The binder covers a patch of the target made of one face of a helix, stretches of strand and the neighbouring loops. The target is a nuclear transport factor 2 family protein from Ideonella, possibly a single domain of it, and the binder is a helical miniprotein of 93 residues.

Target sequence: MPSRAKAQTAALMASPDDVEGQFYEALREGDLDKVMAVWSEEDELLCVHPGGPRLVGAAAVRTGFEAVCSNGALNIHAENVRRMQTLGCAVHSVMERIEVNEDGAIRTGWVMATNVYLKTALGWRMVAHHASPASEDALPEIVEAPTVLH

Starting binder: MRRRRDDDREAARRFLERAERVFRRIEQLLDRGDIRKAIRLAGHNVYFSMILFVAFASDGGVDEEILEEMRNQLRRNYDEFLSLLRELRRRRR

Predicted starting complex, target first:
């Protein structure tokens, strides 16, 4: 039943990385219900898809992913994740590699995404996803050679 | 100019022509009262235009004017899809 499925999903949301893994897997499956299951039910939600408007609130966010999932599977893979985390909030900067079939030819698209997670009573949940295109020729990141520990 | 630039312009034209054909098809479906198919087609149009825009934007050699045209069309595709969904929800109850 739906309530039992929510409890099982919450067990899979024990860390920001678990939530993120479920998010991208749901996108790869084109499963809108699983996509929305990783989002918070308690907070105002924010989402920006590449080239799209800023979507505010659960209904708008769901509608945006409905479009993104409309062709079923999205061949999307998270790479090169940078993480910042406090006790109750995690921010991940993610390079998303998207493979596109255009008339039999495979093109690779890159997206830089910032994903924000909050810790709730039911585990970690996504509250924001902000995605924009990244240039293929640009370095994925600029890292200053540190004098601090890794 | 470079051959890559000419190929990109042709691909952008096909992108824009496809979107125009889809909009006409959506209008035909709406005229027949088939709002569910119209919404499905509009969503599909958002999906393909988004992933093609990302692919072209990721290519470091694509003309910024071409990217702007593709971005503008993608925004229209988002707007059409959202508009149809709002209309469907208004009609249901």
């Amino acid at each position: 039943m739906p309530s039992r499925a929510k409890a099982q999903t919450a067990a899979l949301m024990a860390s920001p990385d678990d939530v993120e893994g479920q998010f991208y897997e749901a996108l790869r499956e084109g499963d809108l219900d699983k996509v929305m299951a990783v989002w918070s039910e308690e907070d105002e939600l924010l989402c920006v898809h590449p080239g799209g408007p800023r979507l505010v609130g659960a209904a708008a966010v769901r509608t945006g992913f409905e479009a993104v999932c409309s062709n079923g599977a999205l061949n999307i893979h998270a790479e090169n994740v940078r993480r910042m985390q406090t006790l109750g909030c995690a921010v991940h900067s993610v390079m998303e590699r998207i493979e596109v079939n255009e008339d039999g030819a495979i093109r690779t698209g890159w997206v830089m995404a910032t994903n924000v997670y909050l810790k709730t009573a039911l585990g970690w949940r996504m509250v924001a996803h902000h995605a924009s295109p990244a240039s293929e020729d640009a370095l994925p990141e600029i890292v200053e050679a540190p004098t601090v520990l890794h | 100019m470079r051959r890559r630039r000419d190929d990109d312009r042709e691909a952008a034209r096909r992108f824009l022509e496809r979107a125009e054909r889809v909009f006409r098809r959506i209008e035909q479906l709406l005229d027949r009262g088939d709002i569910r198919k119209a919404i499905r087609l509009a969503g599909h149009n958002v999906y393909f235009s988004m992933i093609l825009f990302v692919a072209f934007a990721s290519d470091g050699g694509v003309d910024e004017e071409i990217l702007e045209e593709m971005r503008n069309q993608l925004r229209r595709n988002y707007d059409e899809f959202l508009s149809l969904l709002r209309e469907l929800r208004r009609r249901r109850r």

Every structure and effect here comes from computational prediction, not measurement. Each trial mutates the reference, the best binder so far, and only an improvement replaces it.

## Positions 43 and 48

How do G to A at position 43 and F to K at position 48 affect predicted binding? In the binder's second helix, G43 makes a backbone hydrogen bond to target S70, and F48 rests against target N71.

Favorably, and this becomes the reference. A43 keeps the bond and adds contact with target A67, while K48 has no steady partner. Alanine may steady the helix, and lysine suits solvent, but either could be responsible.

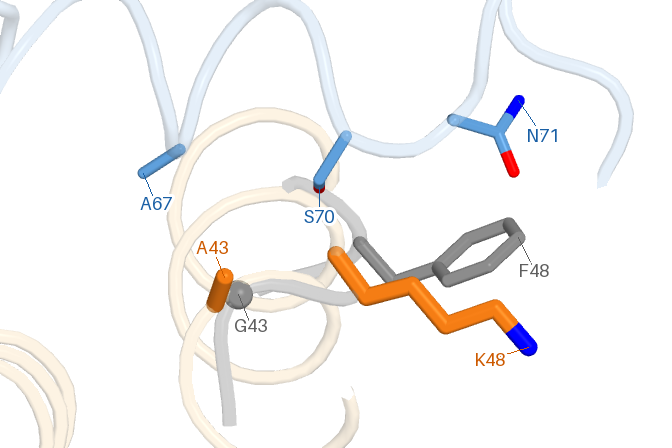
G to A at 43 and F to K at 48 near target A67, S70 and N71, with old side chains gray, new ones orange and target residues blue. Dashes in these pictures mark polar contacts in a single prediction; the text goes by what most predictions agree on, which may be fewer bonds.

## Positions 47 and 50

Is a colleague right to expect weaker binding from Y to G at position 47 and M to A at position 50? On the same helix, Y47 touches target V68 and hydrogen-bonds to N71; M50 touches target P50 and V68.

No, predicted binding strengthens, and both mutations carry forward. The small replacements only graze the target, but binder H44 gains a backbone hydrogen bond to target N71. Removing bulk may let the helix settle closer.

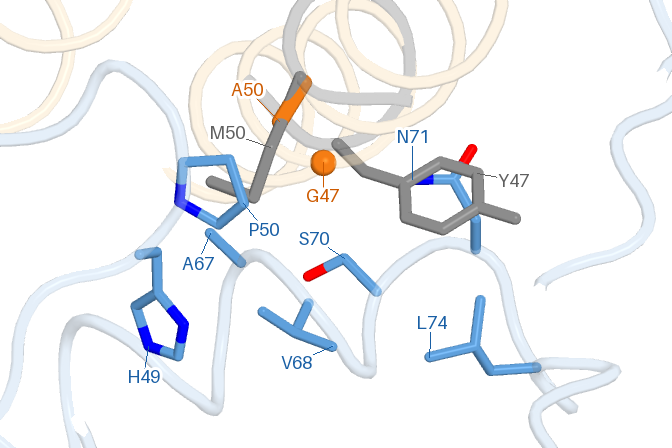
Y to G at 47 and M to A at 50 near target P50, A67, V68 and N71.

## Positions 53 and 57

Would F to R at position 53 with A to L at position 57 mature affinity in the model? Both original residues lie against target P133.

No, predicted affinity falls sharply, and the model cannot place the binder reliably. A charged arginine may be a poor substitute for a ring against proline, though leucine could also crowd the site.

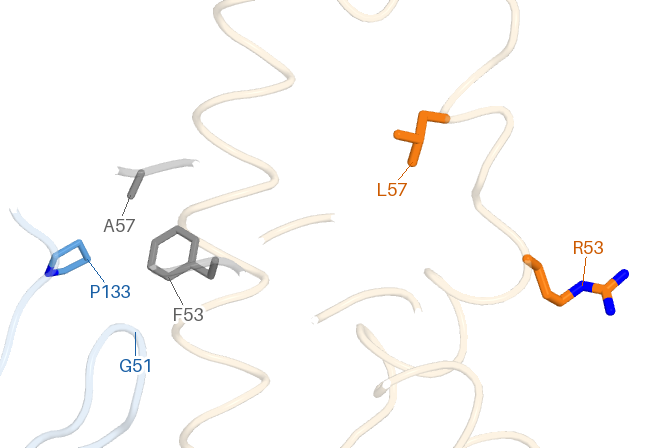
F to R at 53 and A to L at 57, laid onto the earlier pose, near target G51 and P133.

## Positions 55 and 59

Is the predicted effect of A to E at position 55 and D to N at position 59 positive, negative or null? A55 touches target V100 and R107; D59, in the following binder loop, forms a salt bridge with that arginine.

Essentially null. E55 keeps contact with target R107 but loses V100, and neutral N59 gives up the salt bridge, which therefore seems dispensable.

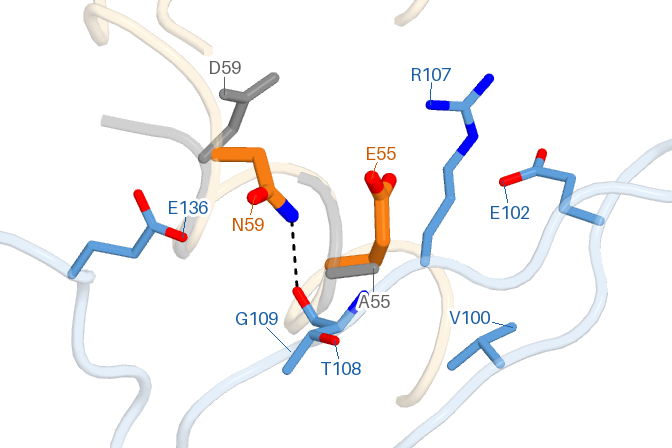
A to E at 55 and D to N at 59 near target V100, R107 and E136.

## Positions 52 and 78

What do L to Y at position 52 and Y to M at position 78 do to modelled binding? L52 touches target E102, and Y78, on the third helix, covers target G52 and P53.

They weaken it. Y52 adds target V100, but M78 holds only P53. A flat ring may cover this glycine-rich loop better than a flexible chain, though the mutations are not separated.

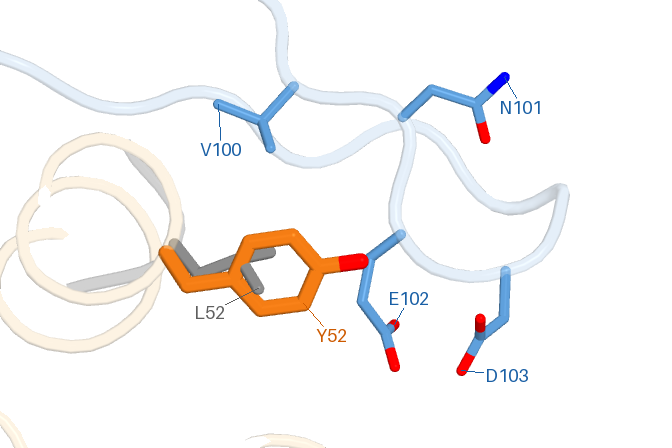
L to Y at 52 near target V100 and E102.

## Positions 52 and 74

Should we expect poorer binding from L to V at position 52 and L to S at position 74? These leucines meet target E102 and G51, respectively.

Yes, predicted binding drops. V52 still reaches target E102, while S74 only brushes P50 and G51. Lost nonpolar cover on that loop is a plausible cost, despite a new salt bridge from binder R18 to target E102.

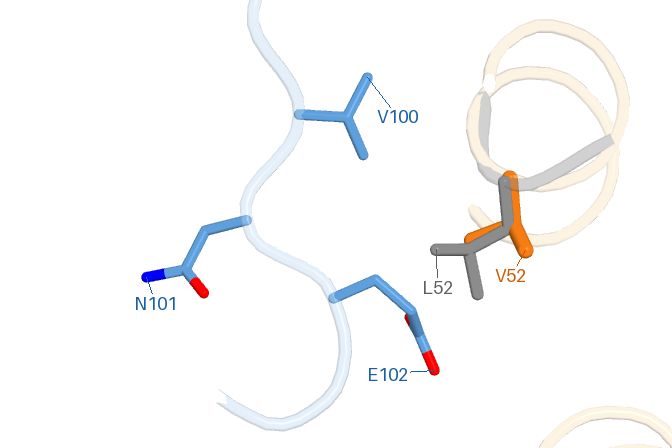
L to V at 52 near target V100, N101 and E102.

## Positions 14 and 53

Would R to M at position 14 with F to R at position 53 count as maturing predicted affinity? R14, on the first helix, forms salt bridges with target E102 and D103; F53 lies against target P133.

No, computed affinity drops steeply, with no trustworthy binding arrangement. Arginine at 53 is common to both collapses, making it the likelier culprit, although removing R14 may contribute.

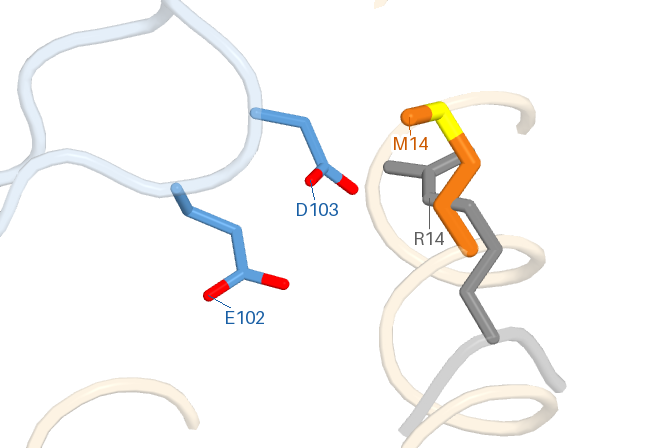
R to M at 14 near target E102 and D103.

## Positions 44 and 85

Which way does predicted affinity move with H to K at position 44 and L to H at position 85? H44 hydrogen-bonds to target N71, and L85, on the third helix, touches target T63.

Upward, giving a new reference. K44 lies along target S70 and N71, hydrogen-bonding to both. H85 keeps target T63 and adds a hydrogen bond to E66, while binder F81 gains contact with target E66 and A67. Hydrogen-bond donors seem to suit this polar surface, though the credit cannot be divided.

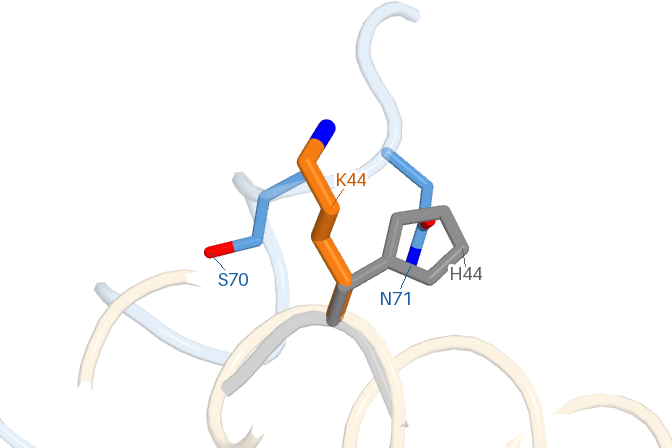
H to K at 44 near target S70 and N71.

## Positions 43 and 78

How would you describe the modelled impact of A to I at position 43 and Y to L at position 78? A43 sits lightly against target E66, A67 and S70; Y78 spans target G51, G52 and P53.

Negative. I43 presses on the target helix, while binder F81 and H85 lose contacts there, suggesting crowding. L78 reaches only target P53, again hinting that the ring matters.

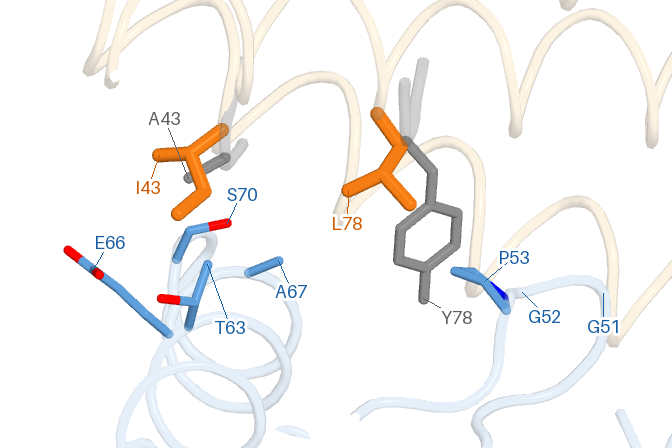
A to I at 43 and Y to L at 78 near target G51, G52, P53, E66 and A67.

## Positions 8 and 55

Do D to E at position 8 and A to I at position 55 weaken predicted binding, as a colleague suspects? D8, on the first helix, forms a salt bridge with target R107; A55 touches target V100 and R107.

No, it is comparable. I55 keeps alanine's partners. E8 loses its salt bridge, and binder R14 loses both of its own, so these charge pairs appear to contribute little.

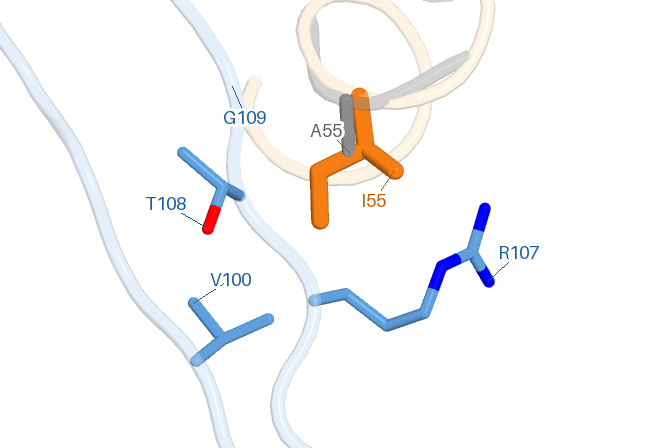
A to I at 55 near target V100 and R107.

## Positions 54 and 81

Are V to I at position 54 and F to L at position 81 affinity-maturing in the model? V54 nestles against target P50, G109 and V111; F81 covers target T63, E66 and A67.

No, predicted affinity stays flat. I54 keeps the same neighbours, while L81 retains only target T63. Both sites seem to accept another hydrophobic shape.

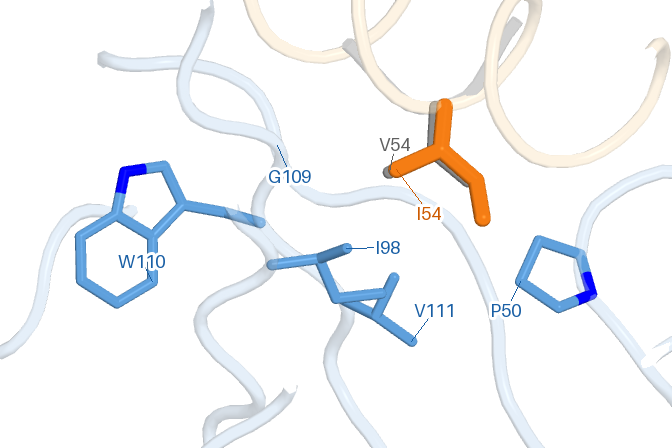
V to I at 54 near target P50, G109 and V111.

## Positions 28 and 89

Do Q to E at position 28 and R to E at position 89 raise predicted affinity, lower it or leave it alone? These residues, on the first and third helices, have no steady target contact.

They leave it about level. Neither glutamate finds a partner, so the added negative charge probably lies too far away to matter.

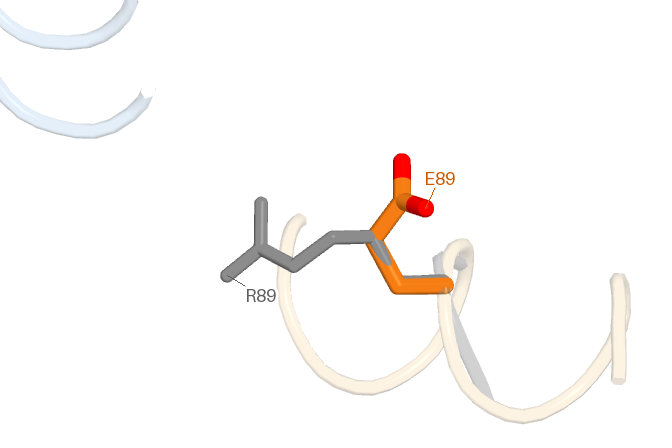
R to E at 89, with no target residue close enough to draw.

## Positions 50 and 54

What is the computed impact of A to M at position 50 and V to I at position 54? A50 has no lasting contact; V54 meets target P50, G109 and V111.

Negligible. M50 regains target P50 and V68, and I54 keeps valine's partners. Since methionine returns at no evident cost, the earlier gain may owe more to glycine at 47.

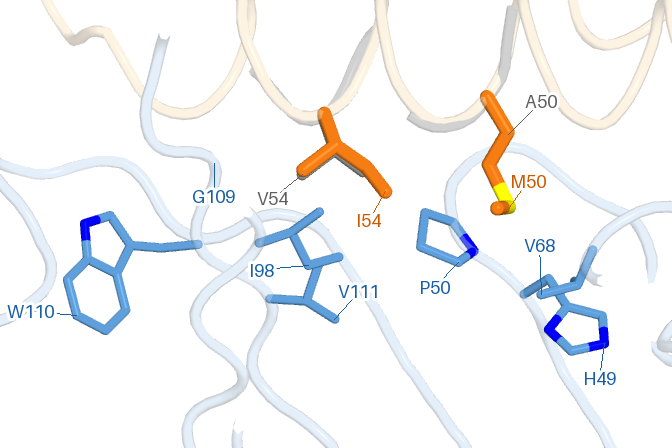
A to M at 50 and V to I at 54 near target P50, V68, G109 and V111.

## Positions 57 and 59

Would you expect A to Y at position 57 and D to E at position 59 to bind more poorly? A57 touches target P133, and D59 now sits near the like charge of target E136.

Predicted binding is in fact similar. Y57 extends to target A134 and S135, and E59 forms a salt bridge with target R107. The contacts do not explain why nothing is gained, but position 57 evidently has room for a ring.

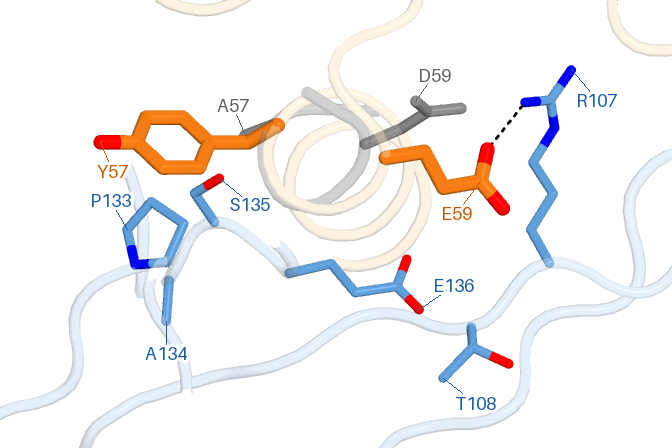
A to Y at 57 and D to E at 59 near target R107, P133, A134, S135 and E136.

## Positions 55 and 81

Does predicted affinity mature with A to I at position 55 and F to L at position 81? A55 meets target V100 and R107; F81 meets target T63, E66 and A67.

No, it holds steady. I55 adds target T108, and L81 again keeps only T63. Both changes may simply be tolerated, as in their earlier pairings.

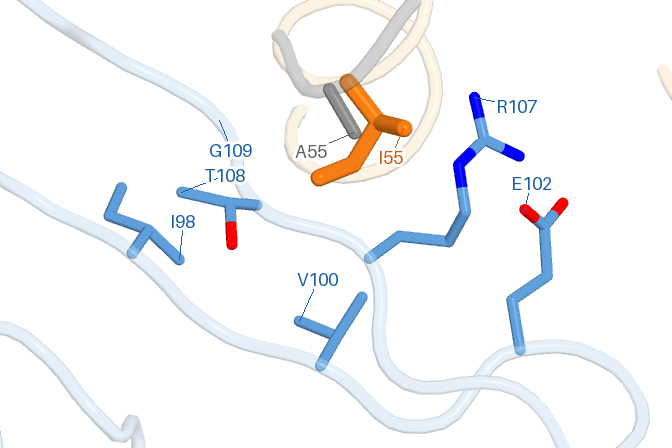
A to I at 55 near target V100, R107 and T108.

## Positions 43 and 58

Is the modelled effect of A to V at position 43 and S to P at position 58 positive, negative or null? A43 grazes the target helix. S58, ending the binder's second helix, touches target G109 and W110 and hydrogen-bonds to the backbones of W110, A134 and E136.

Strongly negative. P58 touches target A134 and S135 but makes none of those bonds. Proline lacks both a hydroxyl and a backbone NH, the likely problem. V43 may add to it, pressing on target E66, A67 and S70 as binder K44 loses contacts.

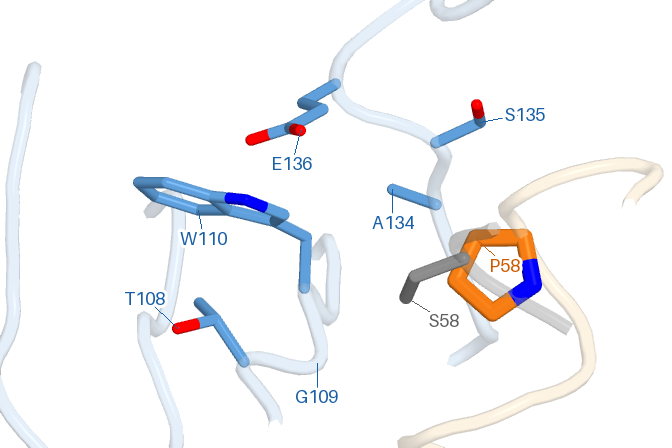
S to P at 58 near target W110, A134, S135 and E136.

## Positions 55 and 81 again

How does predicted binding respond to A to M at position 55 and F to L at position 81? A55 borders target V100 and R107, and F81 rests on target T63, E66 and A67.

Hardly at all. M55 reaches further, adding target I98, T108 and G109, while L81 keeps only T63. Extra contact at 55 seems to bring little benefit.

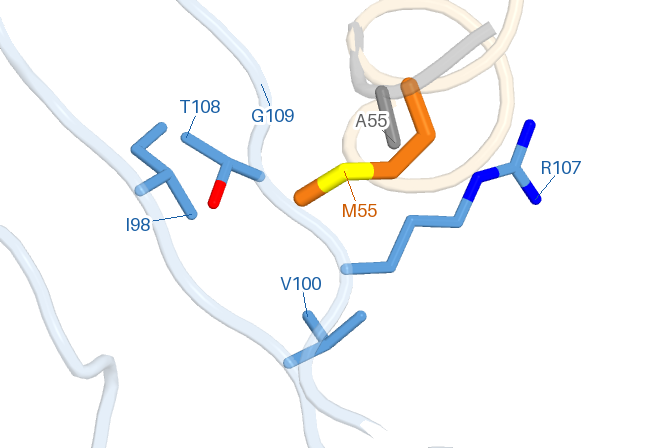
A to M at 55 near target I98, V100, R107, T108 and G109.

## What the target asks of a binder

The best design comes from the eighth trial and carries A43, K44, G47, K48, A50 and H85. It is predicted to bind far better than the start, with a confidently modelled interface.

Final binder: MRRRRDDDREAARRFLERAERVFRRIEQLLDRGDIRKAIRLAAKNVGKSAILFVAFASDGGVDEEILEEMRNQLRRNYDEFLSLHRELRRRRR

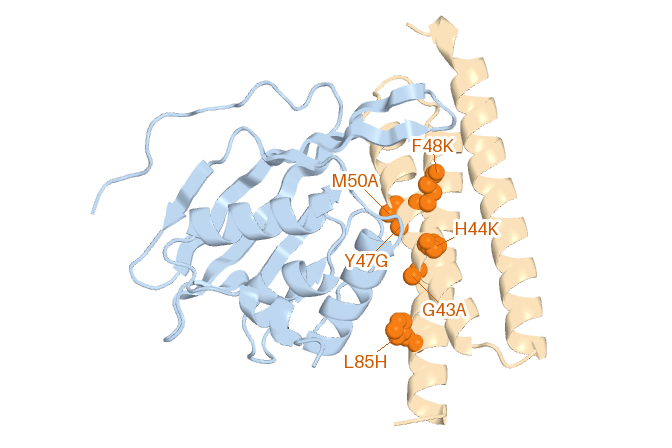
The final complex, target pale blue and binder pale orange, with side chains that differ from the start as orange spheres.

Because mutations come in pairs, individual preferences are inferences. Along the target helix and the adjoining N71, the predictions favor small residues at binder positions 43 and 47 and hydrogen-bond donors at 44 and 85. Over target G51 to P53, they favor leucine at 74 and tyrosine at 78. Toward the strands and P133, they favor leucine at 52, phenylalanine at 53, valine or isoleucine at 54, and serine at 58 to bond with target backbone.

Positions 50, 55, 57, 59 and 81 tolerate alternatives, and individual salt bridges appear to matter little. The predictions argue most strongly against arginine at 53 and proline at 58, and more tentatively against branched residues at 43, losing the ring at 78 or serine at 74.